# Side-chain edits in a minibinder against a DUF3617 protein

The target was a DUF3617 domain-containing protein from Nitrobacteraceae.

Target sequence: MIQRASLIALALLCSAAPALADNVQIPIRKAGLWELTTQIAGVSKTDTPPMTIQQCTDESVDRQMNRMSSDTMKCTKQGMTKSGSSYIADSVCSVGDATVTSHSEATGDFNSAYSIKTTAKSSGGNLPPEMVTTIQAKWLSACKADQKPGDILMPGGIKMNISDLQKMKAGQPK

Starting minibinder sequence: DSLEDFIMFLKLFAKKFAENSDDPSFYPEMYKKAKKKLKKNLPSFGYFGSDFFIEFLVLFYYILEKFKKKKK

Predicted starting complex, target first:
Amino acid sequence: MIQRASLIALALLCSAAPALADNVQIPIRKAGLWELTTQIAGVSKTDTPPMTIQQCTDESVDRQMNRMSSDTMKCTKQGMTKSGSSYIADSVCSVGDATVTSHSEATGDFNSAYSIKTTAKSSGGNLPPEMVTTIQAKWLSACKADQKPGDILMPGGIKMNISDLQKMKAGQPK
Amino acid sequence: DSLEDFIMFLKLFAKKFAENSDDPSFYPEMYKKAKKKLKKNLPSFGYFGSDFFIEFLVLFYYILEKFKKKKK
Repeated sequence: MIQRASLIALALLCSAAPALADNVQIPIRKAGLWELTTQIAGVSKTDTPPMTIQQCTDESVDRQMNRMSSDTMKCTKQGMTKSGSSYIADSVCSVGDATVTSHSEATGDFNSAYSIKTTAKSSGGNLPPEMVTTIQAKWLSACKADQKPGDILMPGGIKMNISDLQKMKAGQPK
Repeated sequence: DSLEDFIMFLKLFAKKFAENSDDPSFYPEMYKKAKKKLKKNLPSFGYFGSDFFIEFLVLFYYILEKFKKKKK
């Protein structure tokens, strides 16, 4: 009798676990100028050196980029949960002829400084079997006077804006 | 198609990369080779929005830099 009551109690504890399901929304970071340092490993025999970029952004631009990301990847499984102060994302997506299984962990504060580590494993296609990406991001300031939301500042003085895509589409006849 | 949009944006980026180099005439061949290599090394990023786009650009820049070094 007591052992059966204990089993019922354990079943109730198990049914409480679904509260951690995949309904967590992607965090939107503070508007302004961000500095991102990215390192990608697994692309070649030697790791790439870390690369630092700057990005002037706001909520509208970030939501546009989020939509572009989710529209580009064709995922059969994807989800995000919050575990303590961390965001965990897991996905299985098709990219060309390959299947990519990804695990991401983001930590920190999307209003000041955050880090993301993504481990991806691929099968099929000609993709590397494993890639590890780290991003370290920090908020610097409001965008500077010569900057506008959507600006991406790459090494070598290269500056692009996400709206440049619309110019290219308007100038290309079908 | 948002993949086509990413590819078009990368084309513009490669053009700007070539214009900031000593030899912008390599742009058409460089872009063609970099696009082919990028399709073989597509980013594997999860759902952190704009960071997917940044990973894409960083990988593409890395490919362009390696191609530029081989030309020198």

All structures and binding effects were computed, and would need experiments to confirm them.

## Binder contacts along the target's strands

The first mutant carried N41Y/S44L in binder helix 2, where Asn41 had touched target Val43, and Ser44 had met target Ala120 and formed a backbone hydrogen bond to Ser102. It was predicted to bind worse. Its position on the target was uncertain, so neither edit could be singled out.

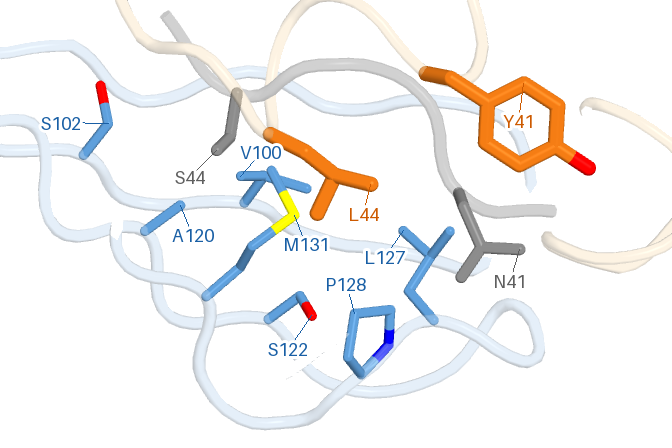
N41Y/S44L near target Ser102, Ala120 and Leu127, with old side chains in gray, new ones in orange and target residues in blue. Here and below, any dashes link polar atoms that lie close in one sampled model; a bond that most other predictions lack is treated as absent in the text.

N20M/V58F replaced binder Asn20, hydrogen-bonded to the backbone of target Gly156, and binder Val58, which rested on target Thr38, Ile40 and Met51. Predicted binding was weaker, and no reliable complex emerged. Loss of the polar amide or crowding by the larger ring may have been responsible.

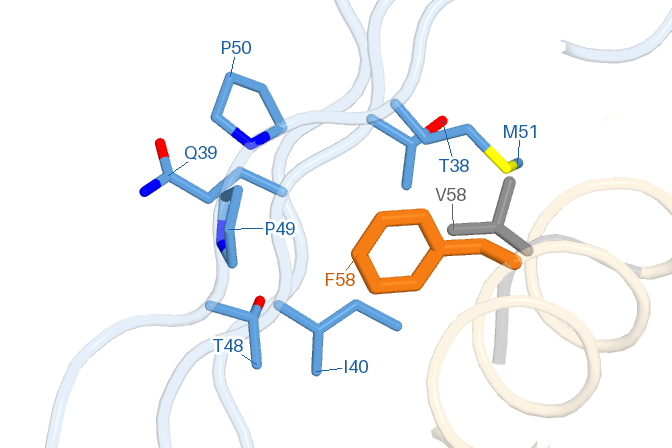
V58F beside target Thr38, Ile40 and Met51.

V58T/Y62F altered the same valine along with binder Tyr62, which lay against target Thr48 and Pro49. The mutant ranked about level with the parent sequence. Both new residues kept the old partners, suggesting that similar shapes were tolerated despite the gain or loss of a hydroxyl.

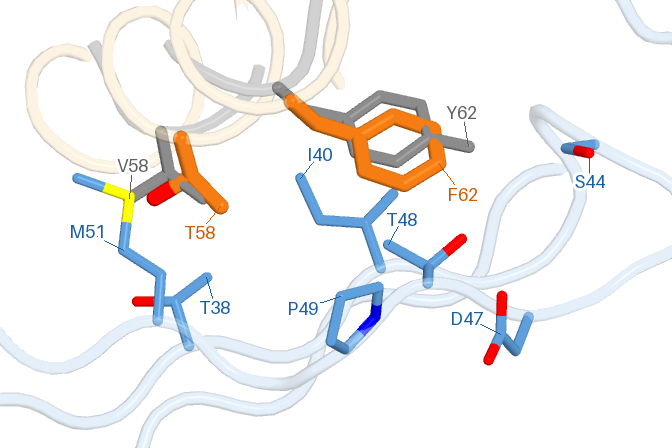
V58T/Y62F with target Thr38, Ile40, Thr48, Pro49 and Met51.

In S44N/I54T, an edit to the serine beside target Ala120 was paired with one to binder Ile54, which contacted target Leu36, Ile53 and Gln55. Predicted binding hardly changed. Thr54 hydrogen-bonded to target Gln55 and Asn44 reached target Met131, but hydrogen bonds to target Ser102 and Thr133 disappeared, perhaps offsetting those gains.

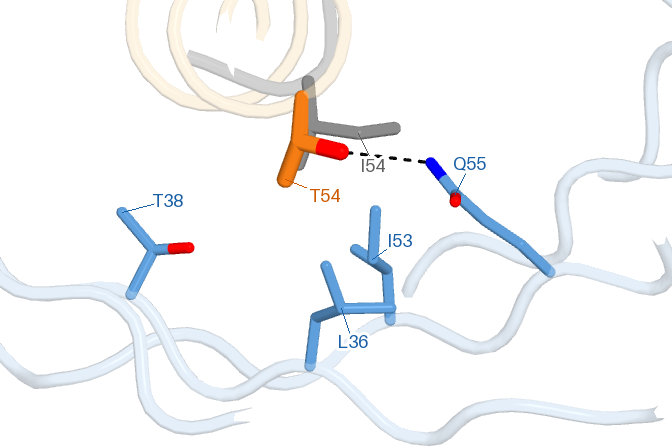
I54T among target Leu36, Thr38, Ile53 and Gln55.

F17M/F45M exchanged the binder rings lying on target Ile158 and Thr118, respectively, for flexible hydrophobic chains. The mutant came out about even in the prediction, and the starting design remained the parent sequence. Met17 still met target Ile158, while Met45 only grazed the target, so neither ring seemed essential.

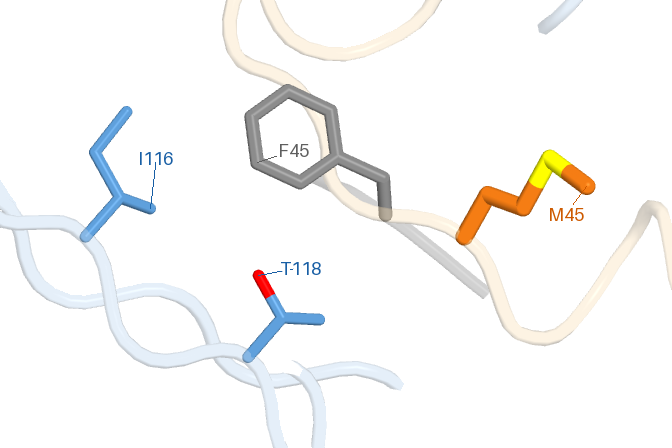
F45M next to target Ile116 and Thr118.

## The binder's loop and flanking helices

L3Q/M8F/F48M/F52K spanned helix 1, the loop before helix 3, and helix 3 itself. Binder Leu3 had touched target Thr72, and Met8 had lain along target Leu165, Met168, Lys169 and Gln172. Binder Phe48 had occupied a target patch including Met80, Tyr87, Ala106 and Ile116, while Phe52 had faced target Ser69, Thr72 and Met73.

This mutant was predicted to bind more tightly and became the parent sequence. Phe8 kept the methionine's partners, Met48 retained target Met80, Ala106 and Ile116, Lys52 met target Ser69, and Gln3 made little contact. Lysine may have suited the polar surface around Ser69, and the new ring the largely nonpolar one around Leu165, but no edit was tested alone.

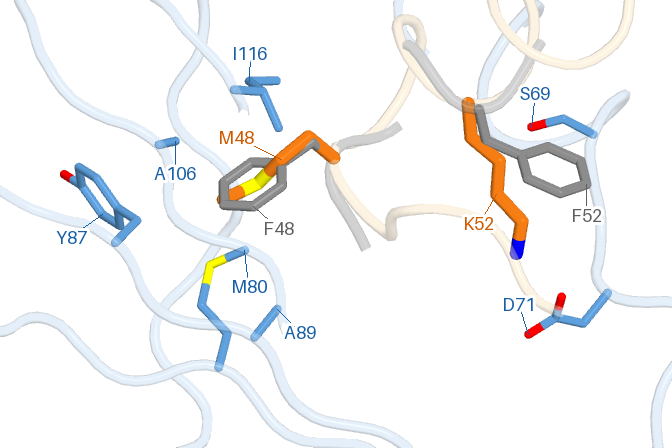
F48M/F52K with target Ser69, Met80, Tyr87, Ala106 and Ile116.

K16L/F53S changed binder Lys16, which ran alongside target Ile158 and Met160, and binder Phe53, which sat among target Met65, Met68 and Ile162. The mutant ranked far lower and could not be placed reliably. A small, polar serine would probably leave that hydrophobic site unfilled, although Leu16 may also have contributed.

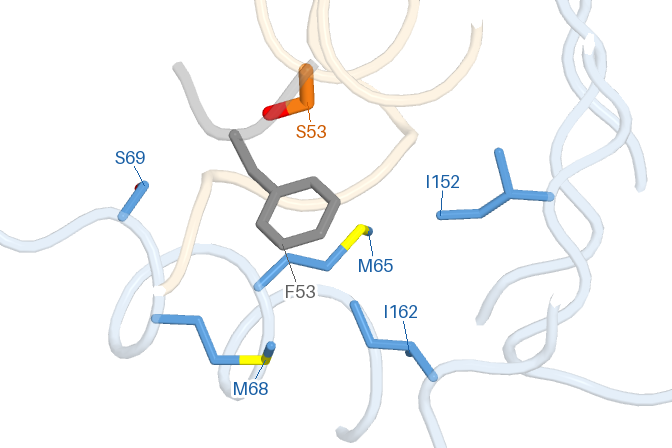
F53S, overlaid on the earlier design's pose, with target Met65, Met68 and Ile162.

F53Y/F56M added a hydroxyl to the same ring and replaced binder Phe56, a neighbor of target Ser69. Predicted binding was much weaker, with no dependable structure. Burying a hydroxyl among nonpolar groups is costly, so a preference for hydrophobicity would fit both edits at position 53, though neither was isolated.

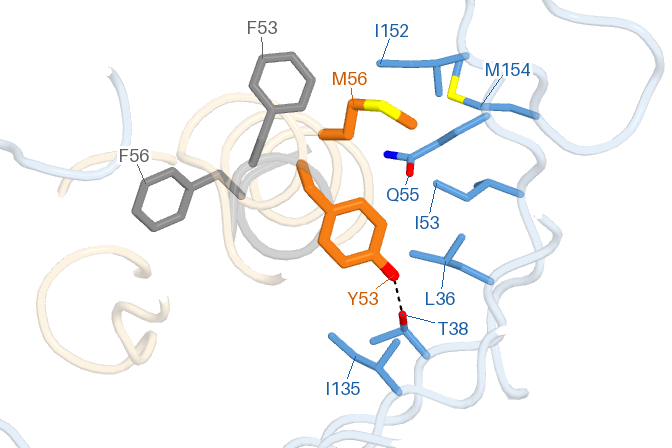
F53Y/F56M with target Leu36, Ile53, Ile152 and Met154.

D51I/Y62W involved binder Asp51, which hydrogen-bonded to target Tyr114 and touched Ile116, and binder Tyr62, which met target Thr48 and hydrogen-bonded to the Pro49 backbone. It came out behind in the prediction. Trp62 preserved those interactions and added target Met51, whereas Ile51 contacted target Ile116 and Ile135 but lost Tyr114. The missing hydrogen bond was a plausible cause.

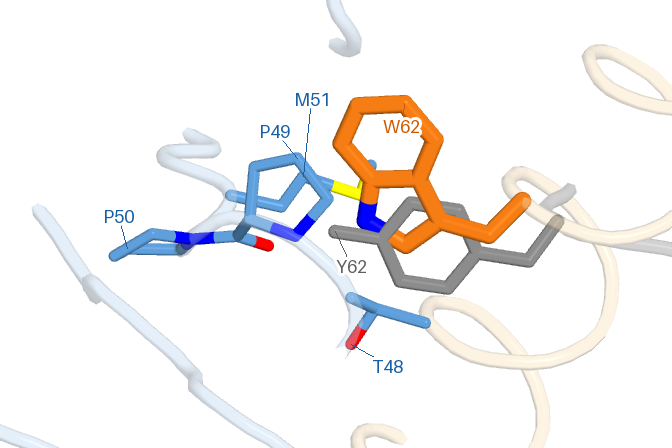
Y62W against target Thr48, Pro49, Pro50 and Met51.

## The target surface around Met154 and Met160

F9M/L12I/F13Y/Y61F edited a broad hydrophobic face of the binder. Phe9 had contacted target Met160, Ile162 and Leu165, and Leu12 target Met168. Phe13 had covered target Met154, Ile158 and Met160, and Tyr61 target Met51 and Met154. The mutant was predicted to bind far worse. Its binding mode was unresolved, but reshaping so much of the face may have spoiled the fit.

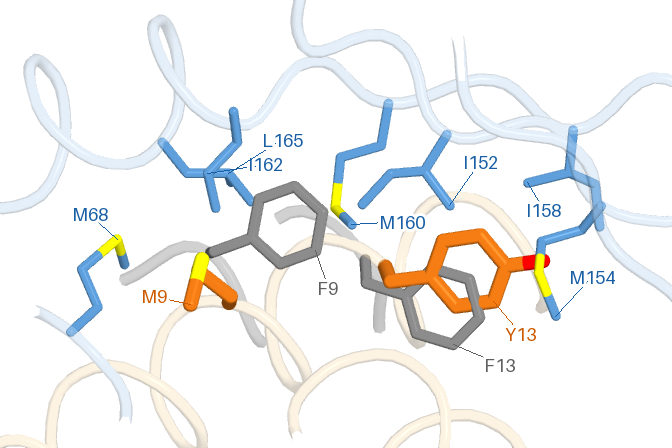
F9M/F13Y near target Met154, Ile158, Met160, Ile162 and Leu165.

K52E/L57R reversed the charge of binder Lys52, beside target Ser69, and put a charge in place of binder Leu57, which touched target Met154. It fell far behind in the prediction and gave no trustworthy contacts. Arginine on a hydrophobic surface was a likely liability, though the charge reversal could also have mattered.

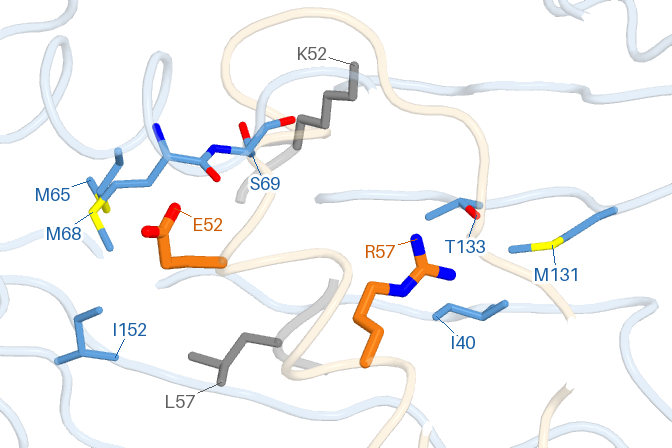
K52E/L57R, superimposed on the earlier design's pose, with target Met65, Met68, Ser69 and Ile152.

F13I/F56Y changed the binder ring spanning target Met154, Ile158 and Met160 and the one beside target Ser69. This mutant ranked lower. Tyr56 gained target Thr72, but Ile13 no longer reached target Ile158, suggesting that the smaller side chain covered the patch less well.

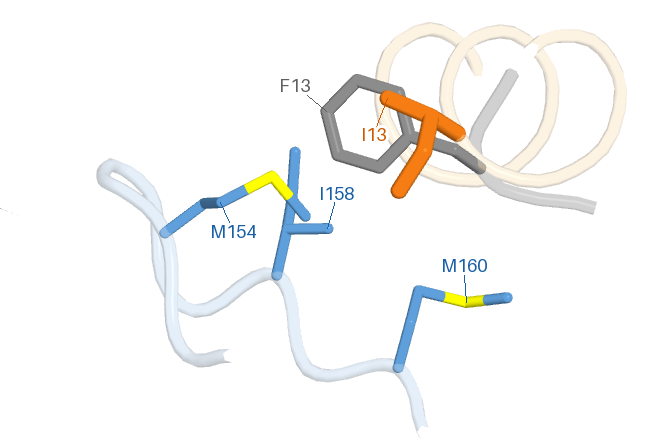
F13I facing target Met154, Ile158 and Met160.

Further along helix 1, K16H/F17Y replaced binder Lys16, lying on target Ile158 and Met160, and Phe17, which in the parent sequence only brushed Ile158. The mutant was predicted to bind much more weakly, and no well-defined complex explained why. Both mutants lacking Lys16 had fared poorly, hinting that its flexible chain or charge mattered, but each carried another edit.

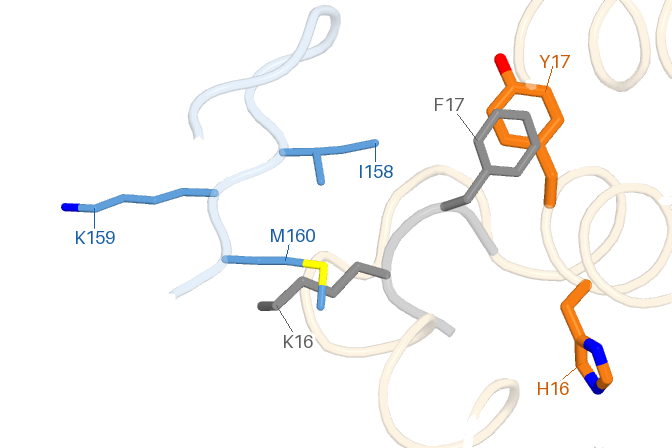
K16H/F17Y, laid onto the earlier design's pose, beside target Ile158, Lys159 and Met160.

## The target loops around Val43 and Leu127

K11E/N41Y altered binder Lys11, which had no persistent target partner, and Asn41, by then in marginal contact with target Leu127. Predicted binding was stronger, and both edits entered the parent sequence. Tyr41 settled against target Val43, Leu127, Pro128 and Met131, while binder Pro43 moved from target Met131 to Cys93, Val95 and Val100.

Because Glu11 made no lasting contact, the ring's coverage of this hydrophobic patch was the likelier explanation, though a charge effect remained possible. N41Y had also appeared in the first mutant, so that loss may have reflected S44L or the different parent sequence.

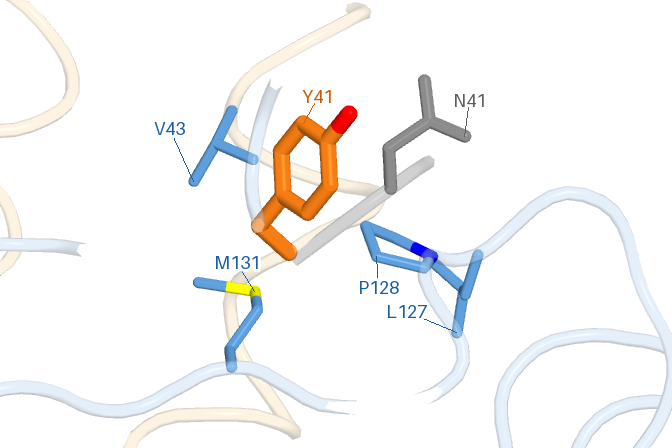
N41Y with target Val43, Leu127, Pro128 and Met131, the old binder overlaid on the new pose.

G46S/L59F changed binder Gly46, a loop residue skimming target Met73, Ser91 and Ser102, and binder Leu59, which rested on target Ile40 and Val43. The mutant was predicted to bind better and was kept. Phe59 retained the same partners, and Ser46 touched the target only lightly. Binder Lys40 gained target Leu127 and a hydrogen bond to the Asn126 backbone, and binder Phe45 reached target Thr133, while Val58 lost target Ile40. Fuller packing by the ring or a less flexible loop could have accounted for the gain.

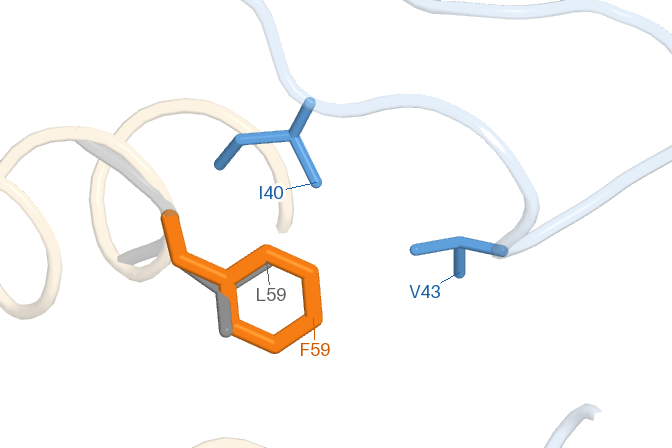
L59F against target Ile40 and Val43.

## The interface as a whole

The best design combined L3Q/M8F/K11E/N41Y/G46S/F48M/F52K/L59F. It ranked far higher than the starting design, and its interface was predicted with confidence.

Final sequence: DSQEDFIFFLELFAKKFAENSDDPSFYPEMYKKAKKKLKKYLPSFSYMGSDKFIEFLVFFYYILEKFKKKKK

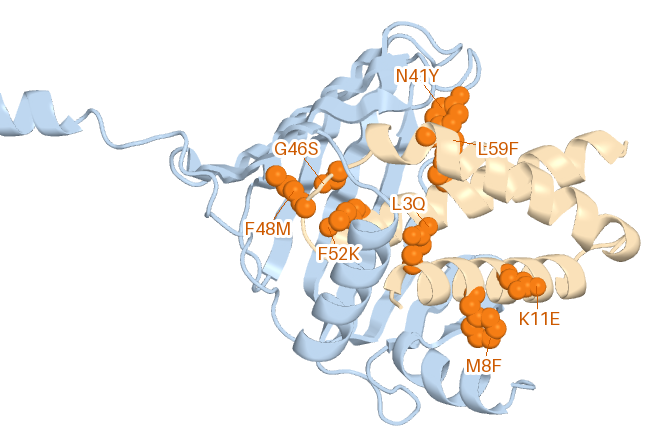
The final complex, with the target in pale blue, the binder in pale orange and side chains that differ from the start as orange spheres.

The predictions favored broad hydrophobic coverage of this methionine-rich target. In binder helix 1, aromatic residues at positions 8, 9 and 13 covered the target surface from Met154 to Lys169. In helix 2, Tyr41 bridged the target loops bearing Val43 and Leu127, and in the following loop Met48 lay on the strands around target Met80 and Ile116. Helix 3 supplied nonpolar Phe53 for target Met65 and Met68, Leu57 for target Met154, compact Val58 for target Thr38 and Met51, and Phe59 for target Ile40 and Val43. Charged binder residues fitted where they had polar partners: Asp51 hydrogen-bonded to target Tyr114, and Lys52 to target Asn66 and Ser70.

The predictions tolerated threonine at binder positions 54 and 58 and methionine at 17 and 45. They disfavored mutants with a hydroxyl at 53, arginine at 57, a bulky ring at 58 or leucine at 44, and those that replaced Phe13, Lys16 or Asp51. Since every mutant combined edits, these preferences at individual positions remained inferences.